User: Which surface does this nanobody cover on its target, a nucleotidyltransferase domain-containing protein from the Bacillus cereus group?

Target: MNEKAQKELHTLVKQITNTNQEVVKVILFGSYAYGSPNEDSDFDLCVLVNDTVENVREIRKQIHLSVYEIMETPIDLMVYQVSKFKARASNVVTLEYKIDKEGVVLHGEQ

Starting nanobody: QVQLQESGGGLVQAGGSLRLSCKASGILLSLSITTWYRQAPGKERELVALIFSGGFANTVDSVKGRFTISRDNVQNTVYLEMNNLKPEDTAVYYCNADIVRTPLEYWGQGTQVTVSS

Predicted starting complex, target first:
């Protein structure tokens, strides 16, 4: 990963965690985590929030609004309550299974 | 009182190895994004490697395969393992800790690495 992408990813994680206290975990997946990214590649992020959060779409919107002016690399953002992510990830044919198995943790425990 | 203390620098011949340490007190590196920077004379400070609070570690392309960043949460210390050192690696190396969920950021005072040909 080049220096620019590392600095952007650092900024992204800080912005997400500083403005959204309900965030429990941030997982990077896709080409920047386990592929060969190119100049057209997105940062693919999976953000897990406390199960007490009712409106994950609002959290996703807030994150996009907070970062779109400061990021040059596009972001593909998925947001889940922890329990719902775990339920999806228990099925081996899902994207969530792959994220859980192969994604790299930027924030949060394990 | 927060301190980051770098150590492990020195003079080494080209092809040699050094292990830099950044030991923190007053903060937990497991709750930070920890970054090694370096600055050679007459050049701007440049990122070398980082490790996220979640454990994901990466190095810049110029040192890929030679340098490794790691963290020991029990010792509250981040390391930079530097192998196959080259004269162009000569610089002052700085540790930076950027505490997640806060605006707080701390710098160490730096440790000199000198690689002779």
């Amino acid at each position: 990963m080049n220096e620019k992408a590392q600095k952007e990813l650092h900024t992204l994680v800080k912005q997400i965690t500083n403005t959204n206290q309900e965030v429990v975990k941030v997982i990077l997946f896709g080409s920047y985590a386990y592929g060969s990214p190119n100049e057209d590649s997105d940062f693919d992020l999976c953000v897990l929030v406390n199960d007490t959060v009712e409106n994950v779409r609002e959290i996703r919107k807030q994150i996009h609004l907070s970062v779109y002016e400061i990021m040059e690399t596009p972001i593909d953002l998925m947001v889940y309550q922890v329990s719902k992510f775990k339920a999806r990830a228990s099925n081996v044919v899902t994207l969530e299974y792959k994220i859980d198995k192969e994604g790299v943790v930027l924030h949060g425990e394990q | 009182q927060v301190q980051l203390q770098e150590s492990g620098g020195g003079l080494v011949q080209a092809g040699g190895s050094l292990r830099l340490s950044c030991k923190a007190s007053g903060i937990l590196l497991s709750l930070s994004i920890t970054t090694w920077y370096r600055q050679a004379p007459g050049k701007e400070r440049e990122l070398v490697a980082l490790i996220f609070s979640g454990g994901f570690a990466n190095t810049v392309d110029s040192v890929k395969g030679r340098f490794t960043i790691s963290r020991d949460n029990v010792q509250n210390t981040v390391y930079l393992e530097m192998n196959n050192l080259k004269p162009e690696d000569t610089a002052v190396y700085y540790c930076n800790a950027d505490i997640v969920r806060t605006p707080l950021e701390y710098w160490g005072q730096g440790t000199q690495v000198t690689v002779s040909s």

Reply: It covers the target's N-terminal helix, the loop after it and a strand near the C-terminus. The structures and every effect on binding come from prediction, not measurement. Numbering runs sequentially along each chain and follows no antibody scheme.

User: The first step is V100E in the binder's CDR3, where valine rests against target H107. Is that favourable for binding?

Reply: Yes, it is predicted to be favourable, and it is kept. Glutamate still lies against H107 and adds a hydrogen bond to it. A polar partner probably suits that histidine better than hydrocarbon alone.

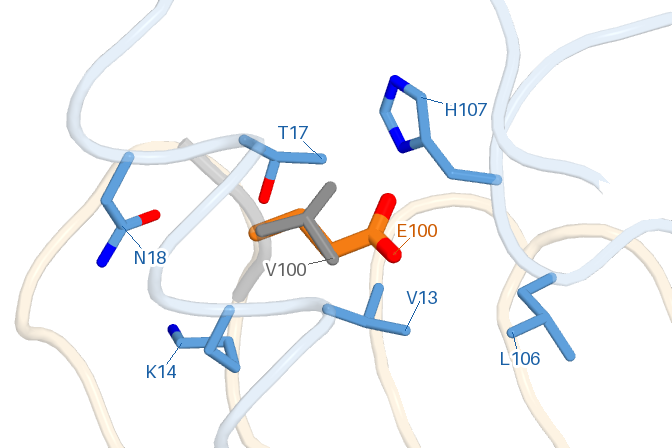
V100E near target H107, with the old side chain gray, the new one orange and target residues blue. Only one of the repeated predictions is pictured each time, with dashes for its possible hydrogen bonds; some don't hold up in repeat predictions, and the text doesn't count them.

User: Next door, the backbone of binder I99 hydrogen-bonds to target K14. I claim I99V binds better than the best design so far. Agree?

Reply: I disagree; predicted binding is about equal, so it is not adopted here. The bond to K14 survives, as a backbone bond can when the side chain shrinks.

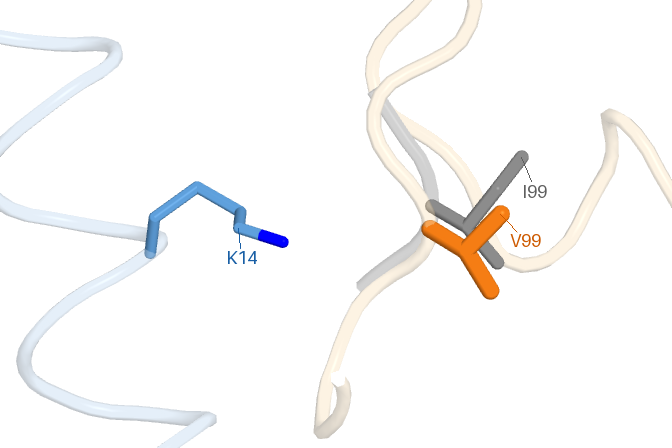
I99V beside target K14.

User: Now take L28T, N58T, I99V and L104A together. Binder N58 in CDR2 touches target Q6, I99 has that backbone bond, and binder L28 and L104 make no lasting contact. Does the binder become less sticky?

Reply: No, it is predicted to become stickier, and all four carry forward. T58 still meets Q6, V99 keeps its bond, and the other two remain without a partner. The contacts don't explain the gain, and no single mutation can take the credit.

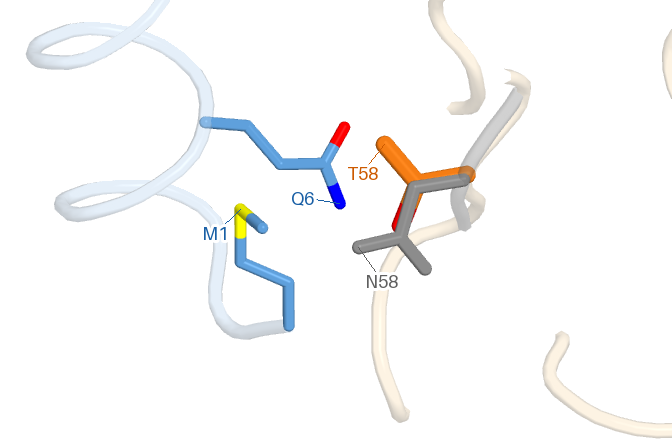
N58T with target M1 and Q6.

User: Is combining L50M, G54L, E100Q and R101L favourable? Binder L50 touches target H10, G54 bonds to target L106 and Q110, and E100 to H107. R101 hydrogen-bonds to target T17, N18, N20, Q21 and V23.

Reply: No, the prediction is very unfavourable, and the set is dropped. The variant cannot be placed reliably on the target. Leucine cannot reproduce arginine's side-chain hydrogen bonds and may be too bulky in place of glycine, but these effects are not separated.

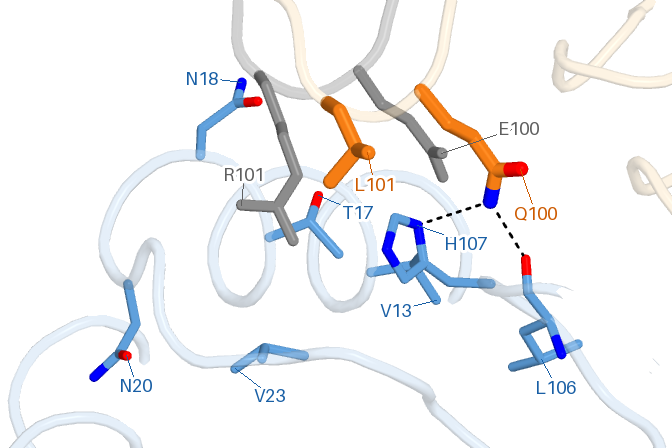
R101L and E100Q near target T17, N18, N20, V23 and H107.

User: Consider F52L, S53N, F56L and T102H. In CDR2, F52 sits against target L9, H10, V13 and L106, S53 bonds to L106, and F56 covers target M1, V104 and L106. The backbone of binder T102 bonds to target K14 and N18. Would you agree this variant binds better?

Reply: No, it is predicted to bind far worse and is discarded. No dependable binding mode emerges. Shrinking both aromatic residues may leave hydrophobic surface poorly covered, though the other mutations could contribute.

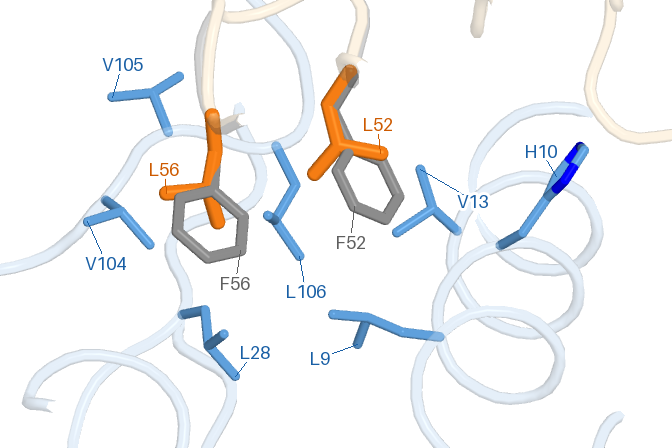
F56L and F52L laid onto the earlier design's pose, with target L9, H10, V13, V104 and L106.

User: Binder L31 in CDR1 has no stable contact with the target. Does L31R make the binder less sticky?

Reply: No, it is modelled as about equally sticky, so leucine stays. Arginine finds no partner either, which may be why the added charge matters little.

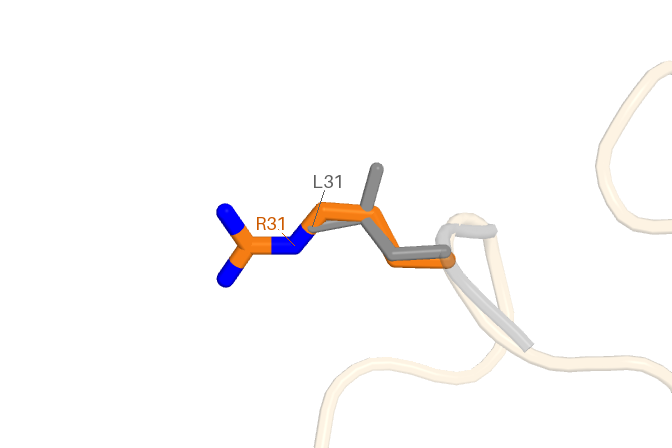
L31R, with no target residue close enough to draw.

User: Is the set T35D, G55W, T58Y and T59L favourable? Binder T35 grazes target H10 and G55 grazes V105, while T58 touches target Q6 and the T59 backbone bonds to it.

Reply: No, it is computed to be very unfavourable and is not kept. The binder's placement becomes uncertain. Added bulk in CDR2 or a partly buried aspartate could be responsible, but this step cannot say which.

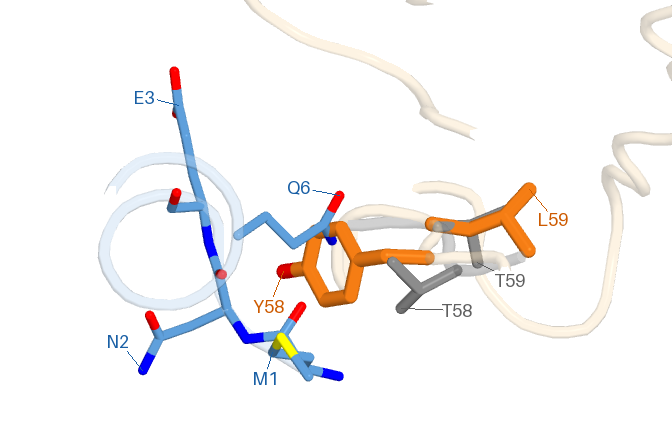
T58Y and T59L laid onto the earlier design's pose, with target M1, N2, E3 and Q6.

User: Binder S30 in CDR1 has no steady partner on the target. My claim is that S30T binds better. Agree or disagree?

Reply: Disagree; the prediction is about equal, and serine remains. Threonine also makes no lasting contact, so its extra methyl group seems to have nothing to engage.

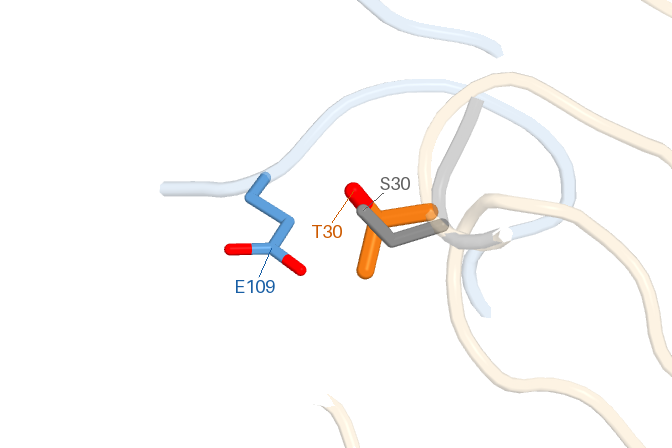
S30T with target E109.

User: Binder F56 covers target M1, V104 and L106, and pairs its backbone with that of V105. Is the binder less sticky with F56N?

Reply: Yes, far less sticky in the prediction, so F56 stays. The variant has no trustworthy pose. A small polar amide is probably a poor substitute for a ring lying over three hydrophobic side chains.

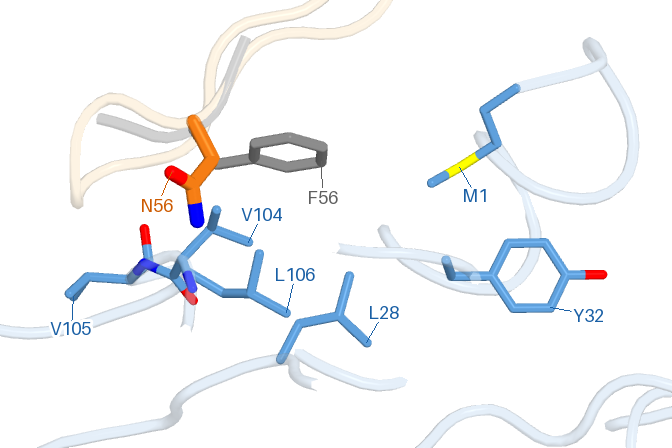
F56N laid onto the earlier design's pose, with target M1, V104, V105 and L106.

User: What about F56L, facing the same target residues? Is that favourable?

Reply: No, it too is predicted to be very unfavourable and is dropped. Again no clear binding mode appears. Since both asparagine and leucine fall short, hydrophobicity alone seems insufficient, and the ring's size and flatness probably matter.

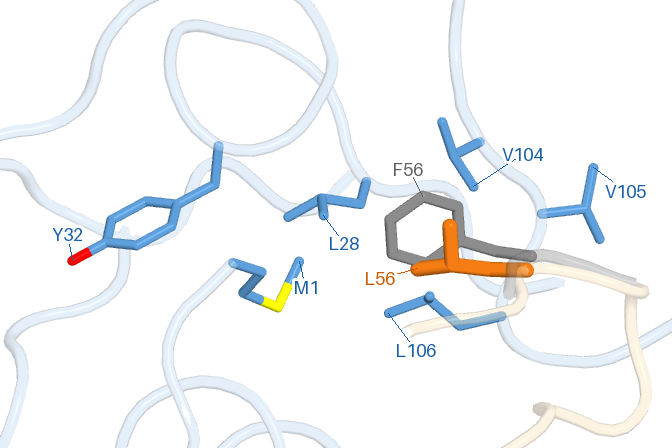
F56L with target M1, L28, Y32, V104, V105 and L106.

User: Binder F52 bridges L9, H10 and V13 on the target's helix and L106 on its strand. I claim F52D is a better binder. Agree?

Reply: I disagree; it is expected to bind far worse and is rejected. Its placement is too uncertain to read contacts from. Aspartate would remove the ring's packing and put a charge in a largely nonpolar site, where shedding water is costly.

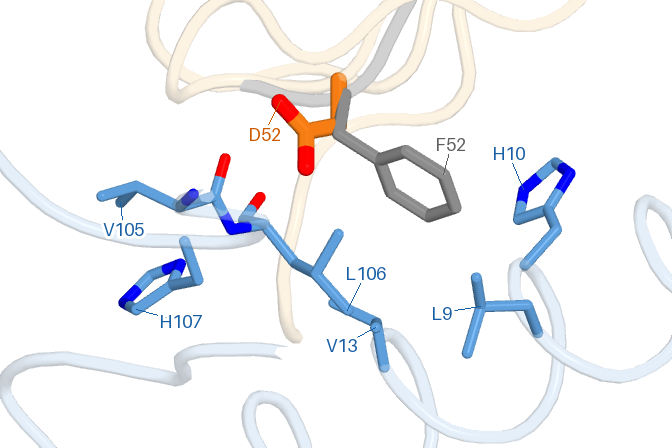
F52D laid onto the earlier design's pose, with target L9, H10, V13 and L106.

User: This step combines S30T, E100V, A104I and E105D. Of these binder positions, only E100 has a steady partner, target H107. Does the binder become less sticky?

Reply: Yes, it is predicted to be less sticky, and none is kept. V100 touches target T17 and H107 but cannot make glutamate's hydrogen bond, although binder S53 gains one to H107. That fits the earlier benefit of V100E, without ruling out effects from the other three.

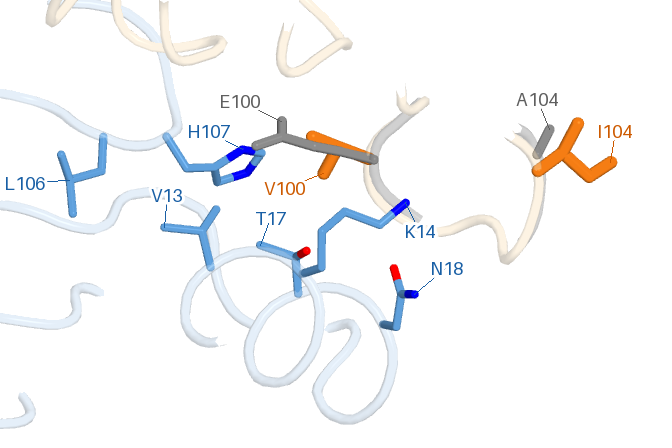
E100V and A104I with target K14, T17, N18 and H107.

User: Binder P103 in CDR3 makes no lasting target contact. Is P103N a favourable change?

Reply: Yes, the prediction is favourable, and this becomes the best design so far. Asparagine only brushes target N18, which hardly explains the gain. Removing proline's backbone constraint may let the loop settle more comfortably.

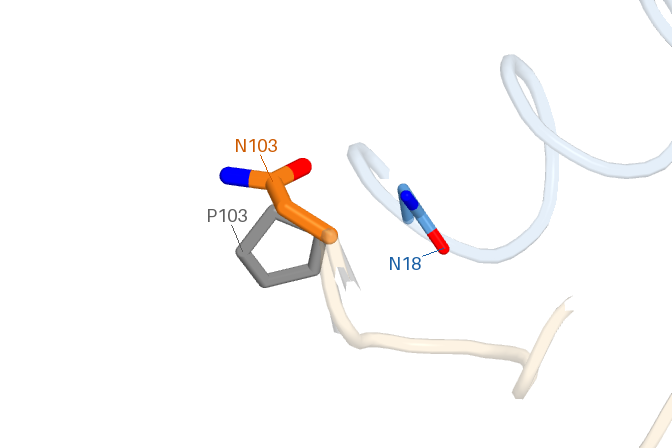
P103N beside target N18.

User: Take G54N, T59L, D98S and E100H. The backbones of binder G54 and T59 bond to target L106 and Q6, respectively. D98 bonds to target H10 and forms a salt bridge with K14, and E100 bonds to H107. Agree that this variant binds better?

Reply: No, its computed binding is far worse, and it is set aside. It finds no reliable position on the target. Losing both acidic side chains, and with them the salt bridge, is a plausible cause, as is crowding at binder position 54.

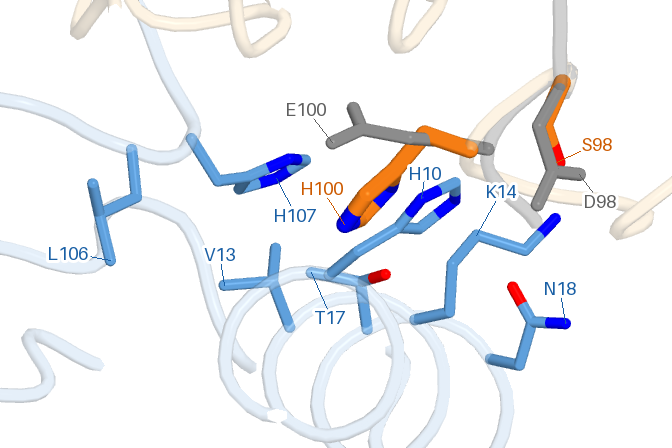
E100H and D98S laid onto the earlier design's pose, with target H10, K14 and H107.

User: F52Y adds a hydroxyl to the ring lying against target L9, H10, V13 and L106. Does that make the binder less sticky?

Reply: Yes, it is modelled as far less sticky, so phenylalanine stays. Tyrosine keeps those contacts and even bonds to the backbone of H10, while binder F56 loses target M1. The site may be too snug to take a hydroxyl without shifting CDR2. An extra hydrogen bond does not guarantee a gain.

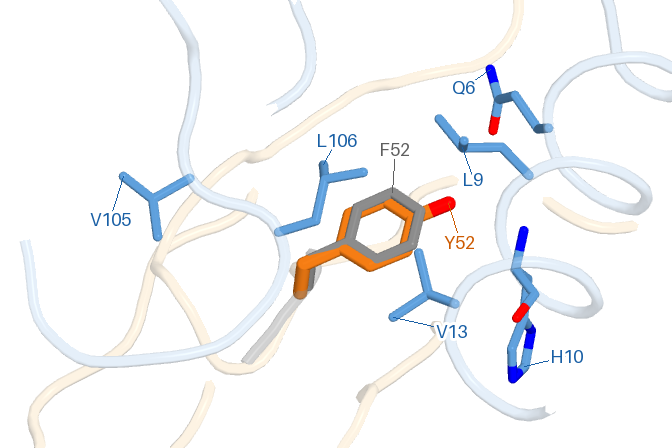
F52Y among target L9, H10, V13 and L106.

User: Binder V99 bonds to target K14 through its backbone. Is V99Y favourable?

Reply: No, it is predicted to be very unfavourable, and valine is retained. The bond persists, but binder R101 loses its packing against target T17 and its bond to the N20 backbone. Isoleucine and valine perform alike here, so the larger ring may disturb the loop's shape.

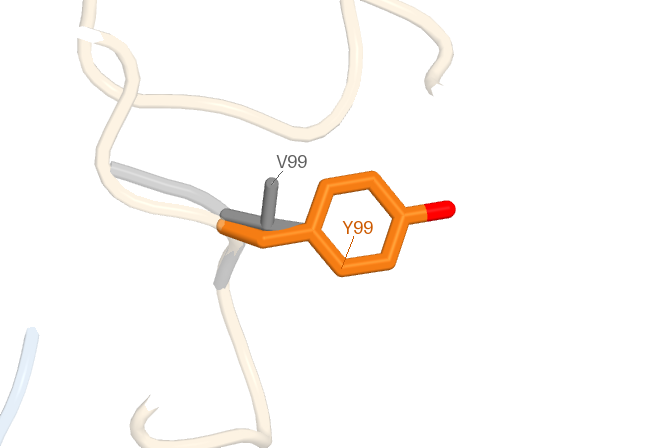
V99Y, with no target residue near enough to draw.

User: The backbone of binder T102 bonds to target K14 and N18. I claim T102I beats the best design so far. Agree or disagree?

Reply: Disagree; predicted binding is worse, so threonine stays. Isoleucine loses both bonds and only skims N18. Binder N103 gains a bond to K14, but V99 loses its own, and R101 loses one to target Q21. Threonine may help hold the loop's backbone in position.

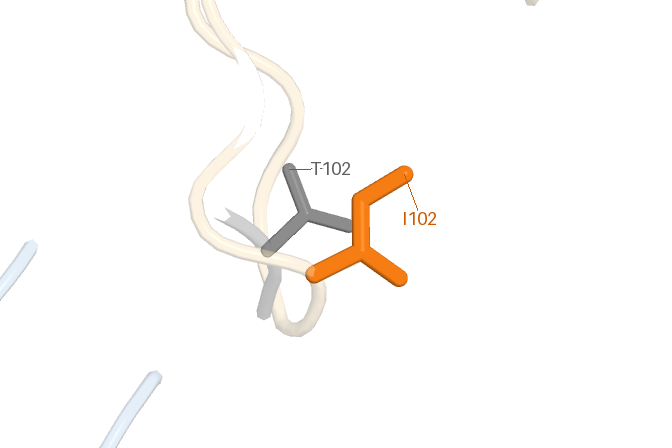
T102I, with no target residue within drawing range.

User: Binder G54 pairs backbone to backbone with target L106. Is the binder less sticky with G54V?

Reply: Yes, it is expected to be far less sticky, and glycine is kept. Valine touches target V105, L106, H107 and G108, but the backbone bond disappears, as do binder S53's bond to L106 and F56's contact with M1. The branched side chain probably pushes CDR2 away from the strand.

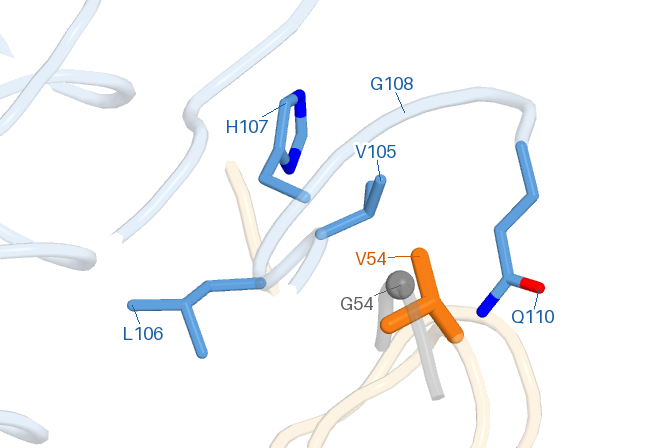
G54V against target V105, L106, H107 and G108.

User: Which design is best overall?

Reply: The one carrying L28T, N58T, I99V, V100E, P103N and L104A. It is predicted to bind far better than the start, with a confidently modelled interface.

Its sequence: QVQLQESGGGLVQAGGSLRLSCKASGITLSLSITTWYRQAPGKERELVALIFSGGFATTVDSVKGRFTISRDNVQNTVYLEMNNLKPEDTAVYYCNADVERTNAEYWGQGTQVTVSS

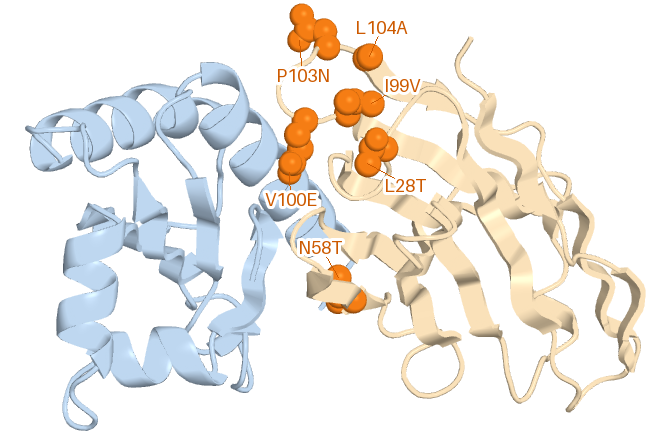
The whole final complex, with the target pale blue, the binder pale orange and side chains that differ from the start as orange spheres.

User: What does this target want from a binder?

Reply: In CDR2, the predictions favour phenylalanine at 52, between the target's helix and strand, and at 56, over target M1, V104 and L106. They favour glycine at 54, whose backbone pairs with the strand.

In CDR3, they favour glutamate at 100 for target H107, a compact branched residue at 99, threonine at 102 and asparagine over proline at 103. Binder D98 engages target H10 and K14, and R101 bonds to the helix end and the following loop. Both look worth keeping, though neither is changed alone.

Binder positions 30 and 31 tolerate the single mutations tried. The predictions argue against charge or a hydroxyl at 52, a smaller side chain at 56, isoleucine at 102, and added bulk at 54 or 99.